The target was an AcrR family transcriptional regulator from Moryella indoligenes.

Target sequence: MPSERFFKLAKEKQERILRAGFHEFCRVSVADASINSIIREADISRGSFYTYFEDKMDLLRHIMTKFMKQYEDSVLDFLRQSGGDIFLCARMLYGHCHREFRTEDGLRFMRNIFSDAELMQEMTQSCDAGGYNEMQRRGRAFCARVYQELDHRNYSVDEEQLMYLLPMVFTSTIRCAAIAANCPERVEEVQRNLRHELEILKYGVLRREDREVAEQ

Starting nanobody, numbered sequentially along the chain: QVQLQESGGGLVQAGGSLRLSCAASGGTVSDYVMGWFRQAPGKEREFVAASLDDDDITYYADSVRGRFTISRDNAKNTVYLEMNSLKPEDTAVYYCAAGKPFLFRYRDASSYDFWGQGTQVTVSS

Structure prediction before any mutation:
């Protein structure tokens, strides 16, 4: 967690430091990322860096927290645009992520941060009690906001079930977008695979009379 | 270098409408994420709307969603902000911006490389 001193900085200086960190984490692996490179680009002293962050991982976690907030806002905007249809929302999210992951920064981010399963697991599981509790609170708050915007005429999922459905829908969506960005020749295959995965989540596999009606 | 010029600002009565234009030169709007930001007196610059390249993917601040529409005309190298149902709290200097923000950072002013000089919008009650 960044220090109070970091948050007292002018917002432009805060963003300059975060941009410098992001550039370095995209340039090389997180293990090889250099605080000296970060402070040089941010135009701060090494001493100042440590008054703001415990280490480079503290900086990375804060960058990822800001990305998560912007992601949540974007998903809600897609959900509203889709009339509360979470599966149309997922298709919009796929398009956005596929475009972003194809950029030079996107490919570097994918290589060095997003595709590193150990790193991603560490960032989500290595929280202190305050960090873990905050992550759970954010997840439930986001789910509650999605639930308020969901098309309840077509989808009978309750809020507790939605806590499980949302990760499954969005993980499939983001993973497929990442594969498509890294393997352009497979874009059509990946889009078809995502469609099948989302259909299974939407309709299930158990044959029922209600399911046959909804397929129309 | 890309240069951006806003126009279309002015005084309008609450409930009214305005259309802002942002003409680009020295670069092509289709190569950038285009954004609109605004700054009210005594406040920090805040995100209003953004449009990706040639896709129909657009983003809006919650305070303007449903009232404002961002669009592009790539043939004229221009980006627009249609503002409807204007409120006094929409009073601000509006800035056009161009950049290549990464991964949902389109809401962050610091992710944009090129900025217009701004156009004043004043909404009277």
């Amino acid at each position: 967690m960044p220090s109070e001193r970091f948050f007292k900085l002018a917002k432009e200086k805060q963003e300059r430091i975060l941009r410098a960190g992001f550039h370095e984490f995209c340039r090389v692996s997180v293990a090889d990322a250099s605080i000296n490179s970060i402070i040089r680009e941010a135009d701060i002293s090494r001493g100042s860096f440590y008054t703001y962050f415990e280490d480079k991982m503290d900086l990375l976690r804060h960058i990822m927290t800001k990305f998560m907030k912007q992601y949540e806002d974007s998903v809600l905007d897609f959900l509203r645009q889709s009339g509360g249809d979470i599966f149309l929302c997922a298709r919009m999210l796929y398009g956005h992520c596929h475009r972003e992951f194809r950029t030079e920064d996107g490919l570097r981010f994918m290589r060095n941060i997003f595709s590193d399963a150990e790193l991603m697991q560490e960032m989500t599981q290595s929280c202190d009690a305050g960090g873990y509790n905050e992550m759970q609170r954010r997840g439930r708050a986001f789910c509650a906001r999605v639930y308020q915007e969901l098309d309840h005429r077509n989808y009978s999922v309750d809020e507790e079930q939605l806590m499980y459905l949302l990760p499954m829908v969005f993980t499939s969506t983001i993973r497929c977008a990442a594969i498509a960005a890294n393997c352009p020749e497979r874009v059509e295959e990946v889009q078809r695979n995502l469609r099948h995965e989302l259909e299974i989540l939407k309709y299930g596999v158990l044959r029922r009379e209600d399911r046959e009606v909804a397929e129309q | 270098q890309v240069q951006l010029q806003e126009s279309g600002g002015g005084l309008v009565q609450a409930g009214g409408s305005l259309r802002l234009s942002c003409a680009a030169s020295g670069g092509t709007v289709s190569d950038y994420v285009m954004g609109w930001f605004r700054q009210a007196p005594g406040k920090e610059r805040e995100f209003v709307a953004a449009s990706l390249d040639d896709d129909d993917i657009t983003y809006y601040a919650d305070s303007v969603r449903g009232r404002f529409t961002i669009s592009r005309d790539n043939a004229k190298n221009t980006v627009y902000l249609e503002m409807n149902s204007l409120k006094p709290e929409d009073t601000a200097v509006y800035y056009c911006a161009a950049g290549k923000p990464f991964l949902f950072r389109y809401r962050d002013a610091s992710s944009y490389d090129f900025w217009g000089q701004g156009t004043q919008v004043t909404v009277s009650s």

All structures and binding outcomes here were predicted by computer, not measured.

Changing the binder's leucine 103 to tyrosine and arginine 105 to leucine gave a predicted looser binder than the starting design. Both original CDR3 residues had rested against target Phe67, and Leu103 also touched target Glu100, Phe101 and Phe109. The mutant could not be placed reliably on the target, so contacts offered no explanation.

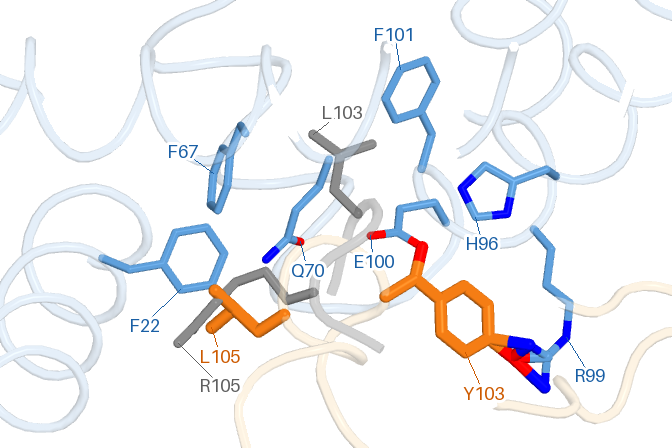
Leucine 103 to tyrosine and arginine 105 to leucine near target Phe67 and Phe101, with old side chains gray, new ones orange and target residues blue. Throughout, dashed lines are the polar contacts of just the one model drawn; the discussion ignores those that don't recur across predictions.

With leucine 52 changed to asparagine and serine 110 to aspartate, the binder's predicted hold stayed about the same. Asn52, in CDR2, lost contact with target His96, Asp110 put a negative charge beside target Glu15, and salt bridges to target Arg99 disappeared. The contacts did not explain why this cost so little. The starting design was retained.

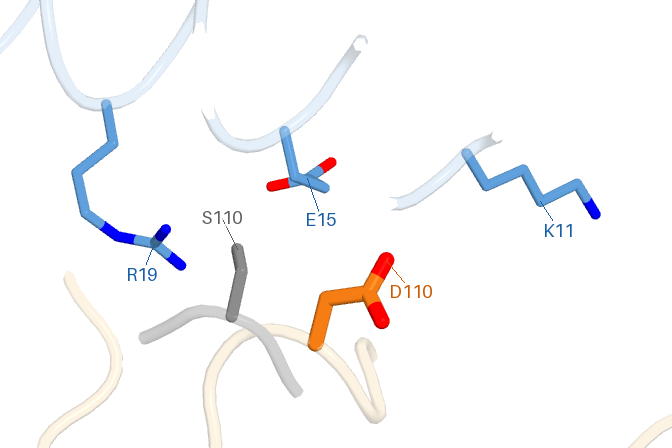
Serine 110 to aspartate, with target Lys11, Glu15 and Arg19.

Changing arginine 105 to leucine and arginine 107 to methionine weakened predicted binding. Arg105 had lain against target Phe67, while Arg107 only grazed target Gln70 and Asp73. Removing positive charge near an acidic residue may have hurt, but no dependable complex emerged to support this.

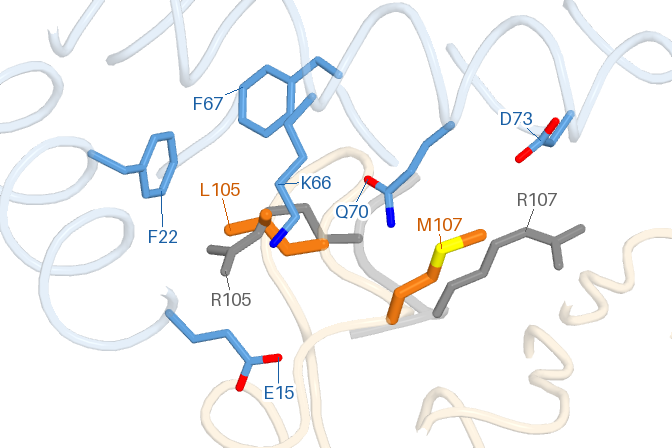
Arginine 105 to leucine and arginine 107 to methionine, near target Phe67, Gln70 and Asp73.

Once tyrosine 59 was changed to threonine and tyrosine 106 to isoleucine, predicted affinity was lower. Tyr59 had touched target Phe78 and hydrogen-bonded to target His96, and Tyr106 had hydrogen-bonded to target Ser74. The shorter replacements probably lacked that reach, although the mutant's placement was uncertain.

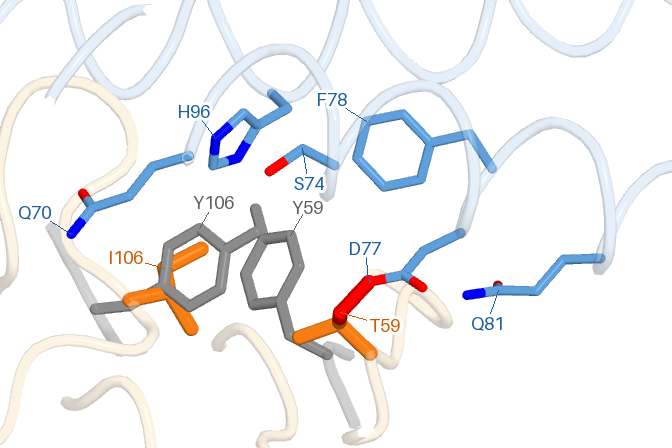
Tyrosine 59 to threonine and tyrosine 106 to isoleucine, with target Ser74, Phe78 and His96.

Changing leucine 52 to tyrosine and serine 110 to tyrosine gave a predicted tighter binder. Tyr52 stayed against target His96 and added a hydrogen bond to target Glu100, which a leucine side chain cannot make. Tyr110 extended its reach from target Glu15 to Lys11 and Glu12. Either substitution could have supplied the gain, and both were carried forward.

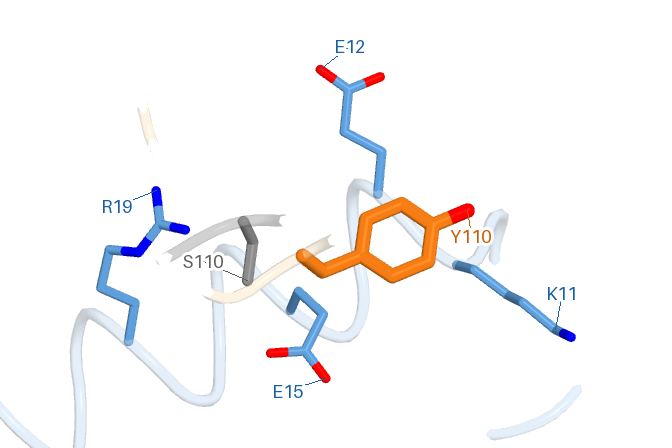
Serine 110 to tyrosine, with target Lys11, Glu12 and Glu15.

With phenylalanine 102 changed to methionine, the modelled hold roughly matched that of the best design so far. Methionine kept the contact with target Phe22 but lost Gly106 and Phe109, while other binder residues gained contacts. An aromatic ring therefore seemed dispensable here, though Phe102 was kept.

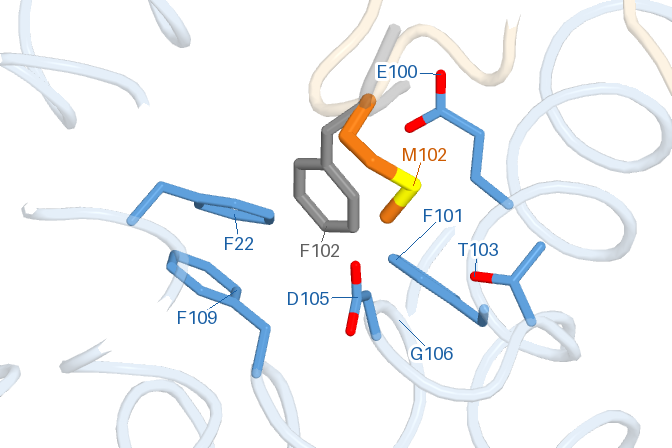
Phenylalanine 102 to methionine, with target Phe22, Gly106 and Phe109.

Changing isoleucine 57 to valine and tyrosine 59 to aspartate greatly weakened predicted binding. Ile57 had only brushed the target, whereas Tyr59 had engaged target Phe78 and His96. No reliable complex resulted, but a short, charged side chain plausibly suited that aromatic surface poorly.

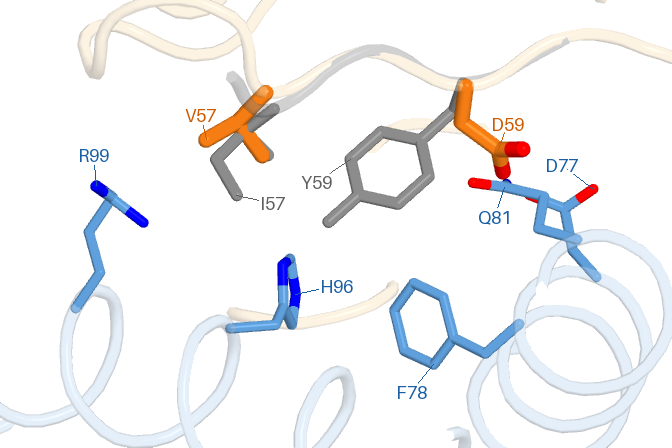
Isoleucine 57 to valine and tyrosine 59 to aspartate, overlaid on the earlier design's pose near target Phe78 and His96.

Once isoleucine 57 was changed to leucine, computed affinity was higher. Isoleucine had skimmed target His96 and Arg99, but leucine settled against Arg99, whose salt bridge to binder Asp54 gave way to one with Asp53. Branching farther from the backbone apparently fitted better, and Leu57 was adopted.

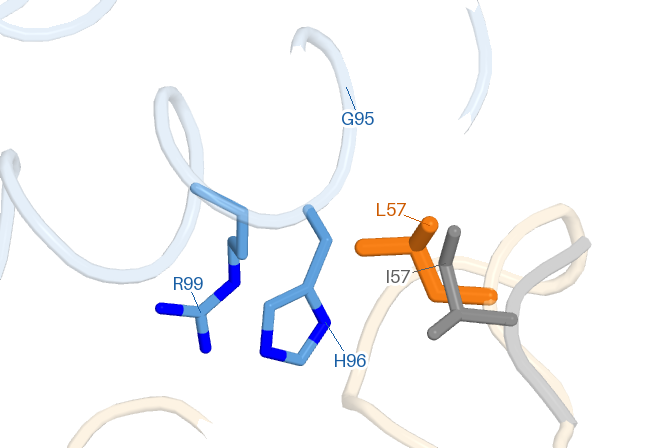
Isoleucine 57 to leucine, with target Gly95, His96 and Arg99.

Changing tyrosine 52 to isoleucine and phenylalanine 102 to isoleucine made the binder looser in the prediction. Position 52 lost its contacts with target His96, Arg99 and Glu100, including the hydrogen bond. Ile102 touched target Leu18 and Phe22 but left Phe67, Asp105 and Phe109. Binder Tyr59 also parted from target His96, so the cost may have been spread across both loops.

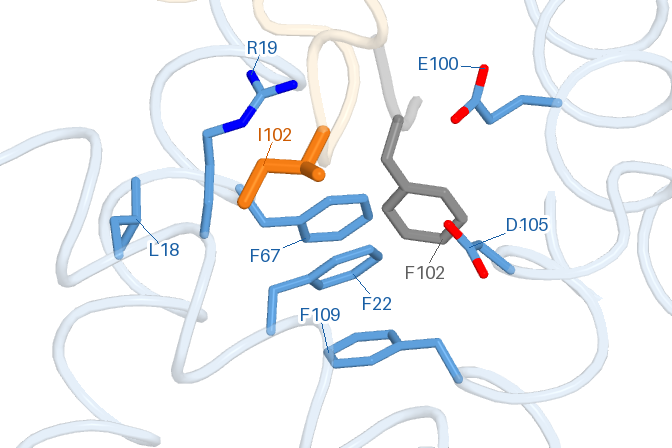
Phenylalanine 102 to isoleucine, with target Leu18, Phe22 and Phe67.

With proline 101 changed to lysine and arginine 105 to leucine, the predicted hold loosened. Proline had grazed target Glu100, whereas lysine brought a positive charge near target Arg99. Leu105 gave up a salt bridge to target Glu15 and packing against Phe67. The binder shifted, and its Phe104 lost target Tyr71 and Ser74, which probably added to the penalty.

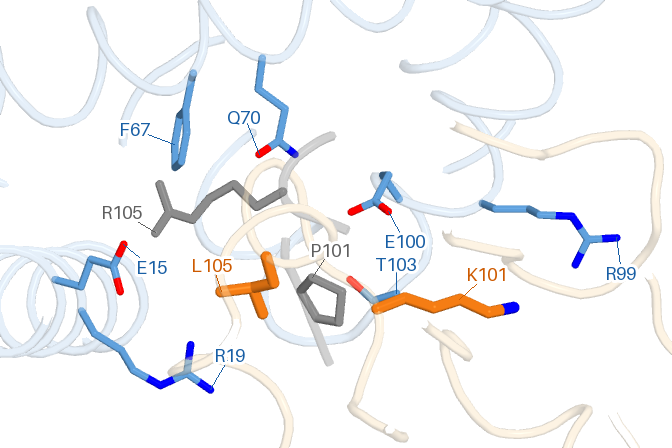
Proline 101 to lysine and arginine 105 to leucine, with target Glu15, Phe67 and Arg99.

Changing leucine 103 to phenylalanine and arginine 105 to serine improved predicted binding. Phe103 kept target Phe101 and added Phe67 and Tyr71, placing a nonpolar ring among aromatic neighbours. Ser105 surrendered most of arginine's contacts, while binder Asp108 gained a salt bridge to target Lys66. The earlier Tyr103 mutant may have suffered from its hydroxyl or from the accompanying Leu105. Both new substitutions were kept.

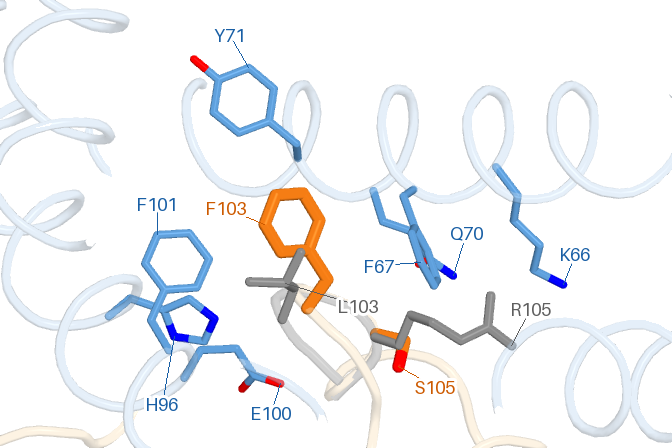
Leucine 103 to phenylalanine and arginine 105 to serine, with target Phe67, Tyr71 and Phe101.

Once phenylalanine 103 was returned to leucine and tyrosine 110 to serine, expected affinity was lower. Position 103 lost target Phe67 and Tyr71, and position 110 lost target Lys11 and Glu12. This suggested that at least one of the rings contributed useful packing.

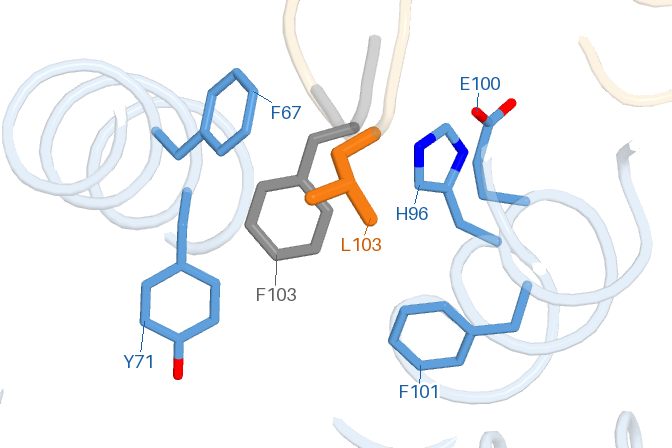
Phenylalanine 103 to leucine, with target Phe67, Tyr71 and Phe101.

Changing phenylalanine 104 to leucine and tyrosine 110 to tryptophan gave a binder predicted to be far looser than the best design so far. Phe104 had nestled among target Gln70, Tyr71, Ser74, Phe78, Leu93, His96 and Cys97, of which leucine retained only Tyr71, Ser74 and His96. Trp110 left target Lys11 and Glu12 for a patch including Leu18, Phe22 and Phe67. An underfilled pocket, the relocated ring or both could have been responsible.

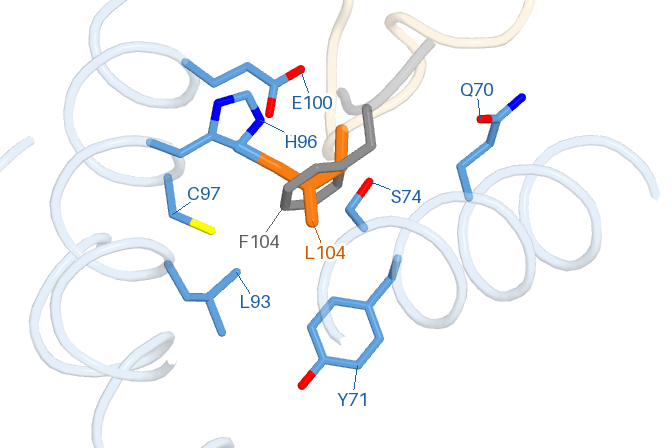
Phenylalanine 104 to leucine, with target Tyr71, Leu93 and His96.

With proline 101 changed to leucine and serine 111 to proline, the computed hold loosened. Neither position made much contact before or after, yet binder Phe103 lost target Phe101 and binder Arg65 lost target Gln81. Because proline restricts the backbone, removing one and adding another may have reshaped CDR3.

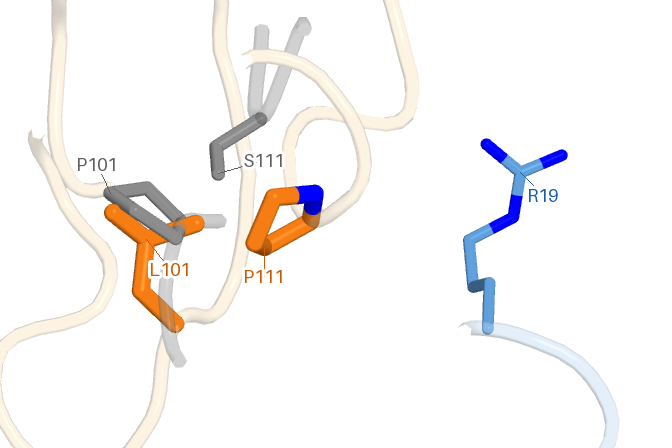
Proline 101 to leucine and serine 111 to proline, with target Arg19.

Changing aspartate 108 to asparagine and alanine 109 to glutamate improved modelled binding. Asp108 had formed a salt bridge with target Lys66 but sat near the like-charged target Glu15. Neutral asparagine lost the bridge and hydrogen-bonded to Glu15 instead, plausibly relieving repulsion. Position 109 made no lasting contact in either form, though an indirect contribution remained possible. Both substitutions were carried forward.

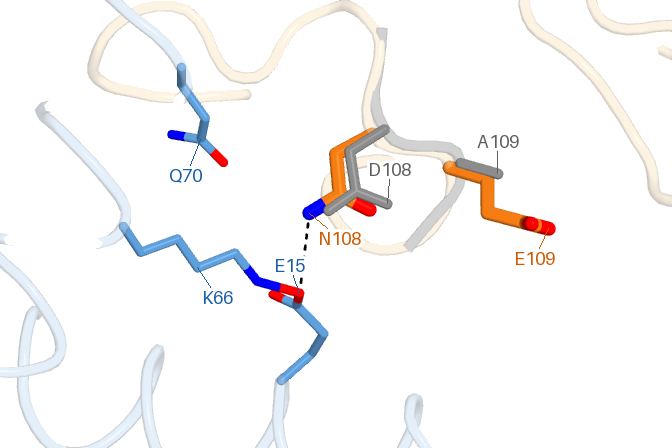
Aspartate 108 to asparagine and alanine 109 to glutamate, with target Glu15 and Lys66.

Once phenylalanine 104 was changed to asparagine and asparagine 108 to tyrosine, predicted affinity was far lower. The mutant lacked both the ring that filled the pocket by target Tyr71 and Leu93 and the amide bonded to target Glu15. It had no trustworthy placement, but a small polar residue probably suited that largely nonpolar pocket badly.

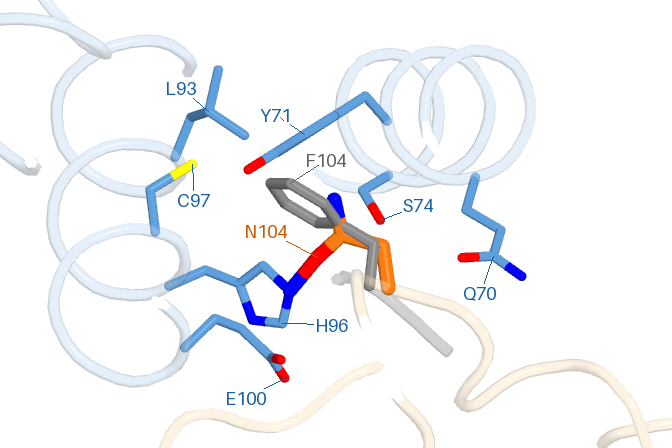
Phenylalanine 104 to asparagine, with target Tyr71, Leu93 and Cys97.

The best design overall carried Tyr52, Leu57, Phe103, Ser105, Asn108, Glu109 and Tyr110. Its interface was modelled with confidence, and it was predicted to bind far better than the starting nanobody.

Final sequence: QVQLQESGGGLVQAGGSLRLSCAASGGTVSDYVMGWFRQAPGKEREFVAASYDDDDLTYYADSVRGRFTISRDNAKNTVYLEMNSLKPEDTAVYYCAAGKPFFFSYRNEYSYDFWGQGTQVTVSS

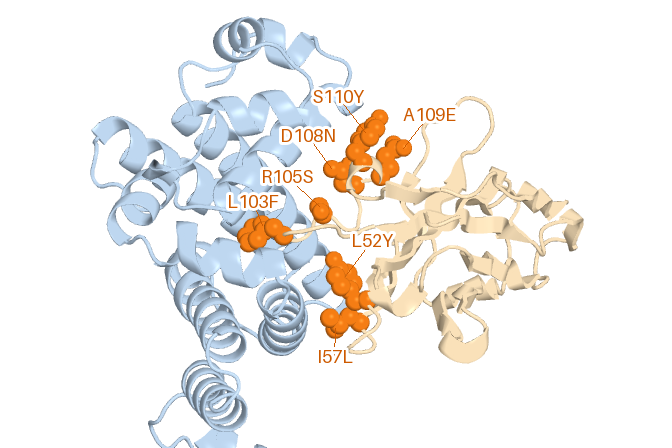
The final complex, with the target pale blue, the binder pale orange and side chains that differ from the start as orange spheres.

For this target, the predictions favored an aromatic CDR3 core, with binder Phe103 against target Phe67 and Phe101 and binder Phe104 among target Tyr71, Phe78 and Leu93. Position 102 accepted phenylalanine or methionine. In CDR2, they favored tyrosines at 52 and 59, hydrogen-bonded to target Glu100 and His96 respectively, and leucine at 57 against target Arg99, the only gain traced to a single substitution. Near target Glu15, they favored a neutral amide at 108 and tyrosine at 110. Changes to avoid, each seen only in paired substitutions, included smaller side chains at 59 or 104, leucine at 105 and replacement of binder Pro101.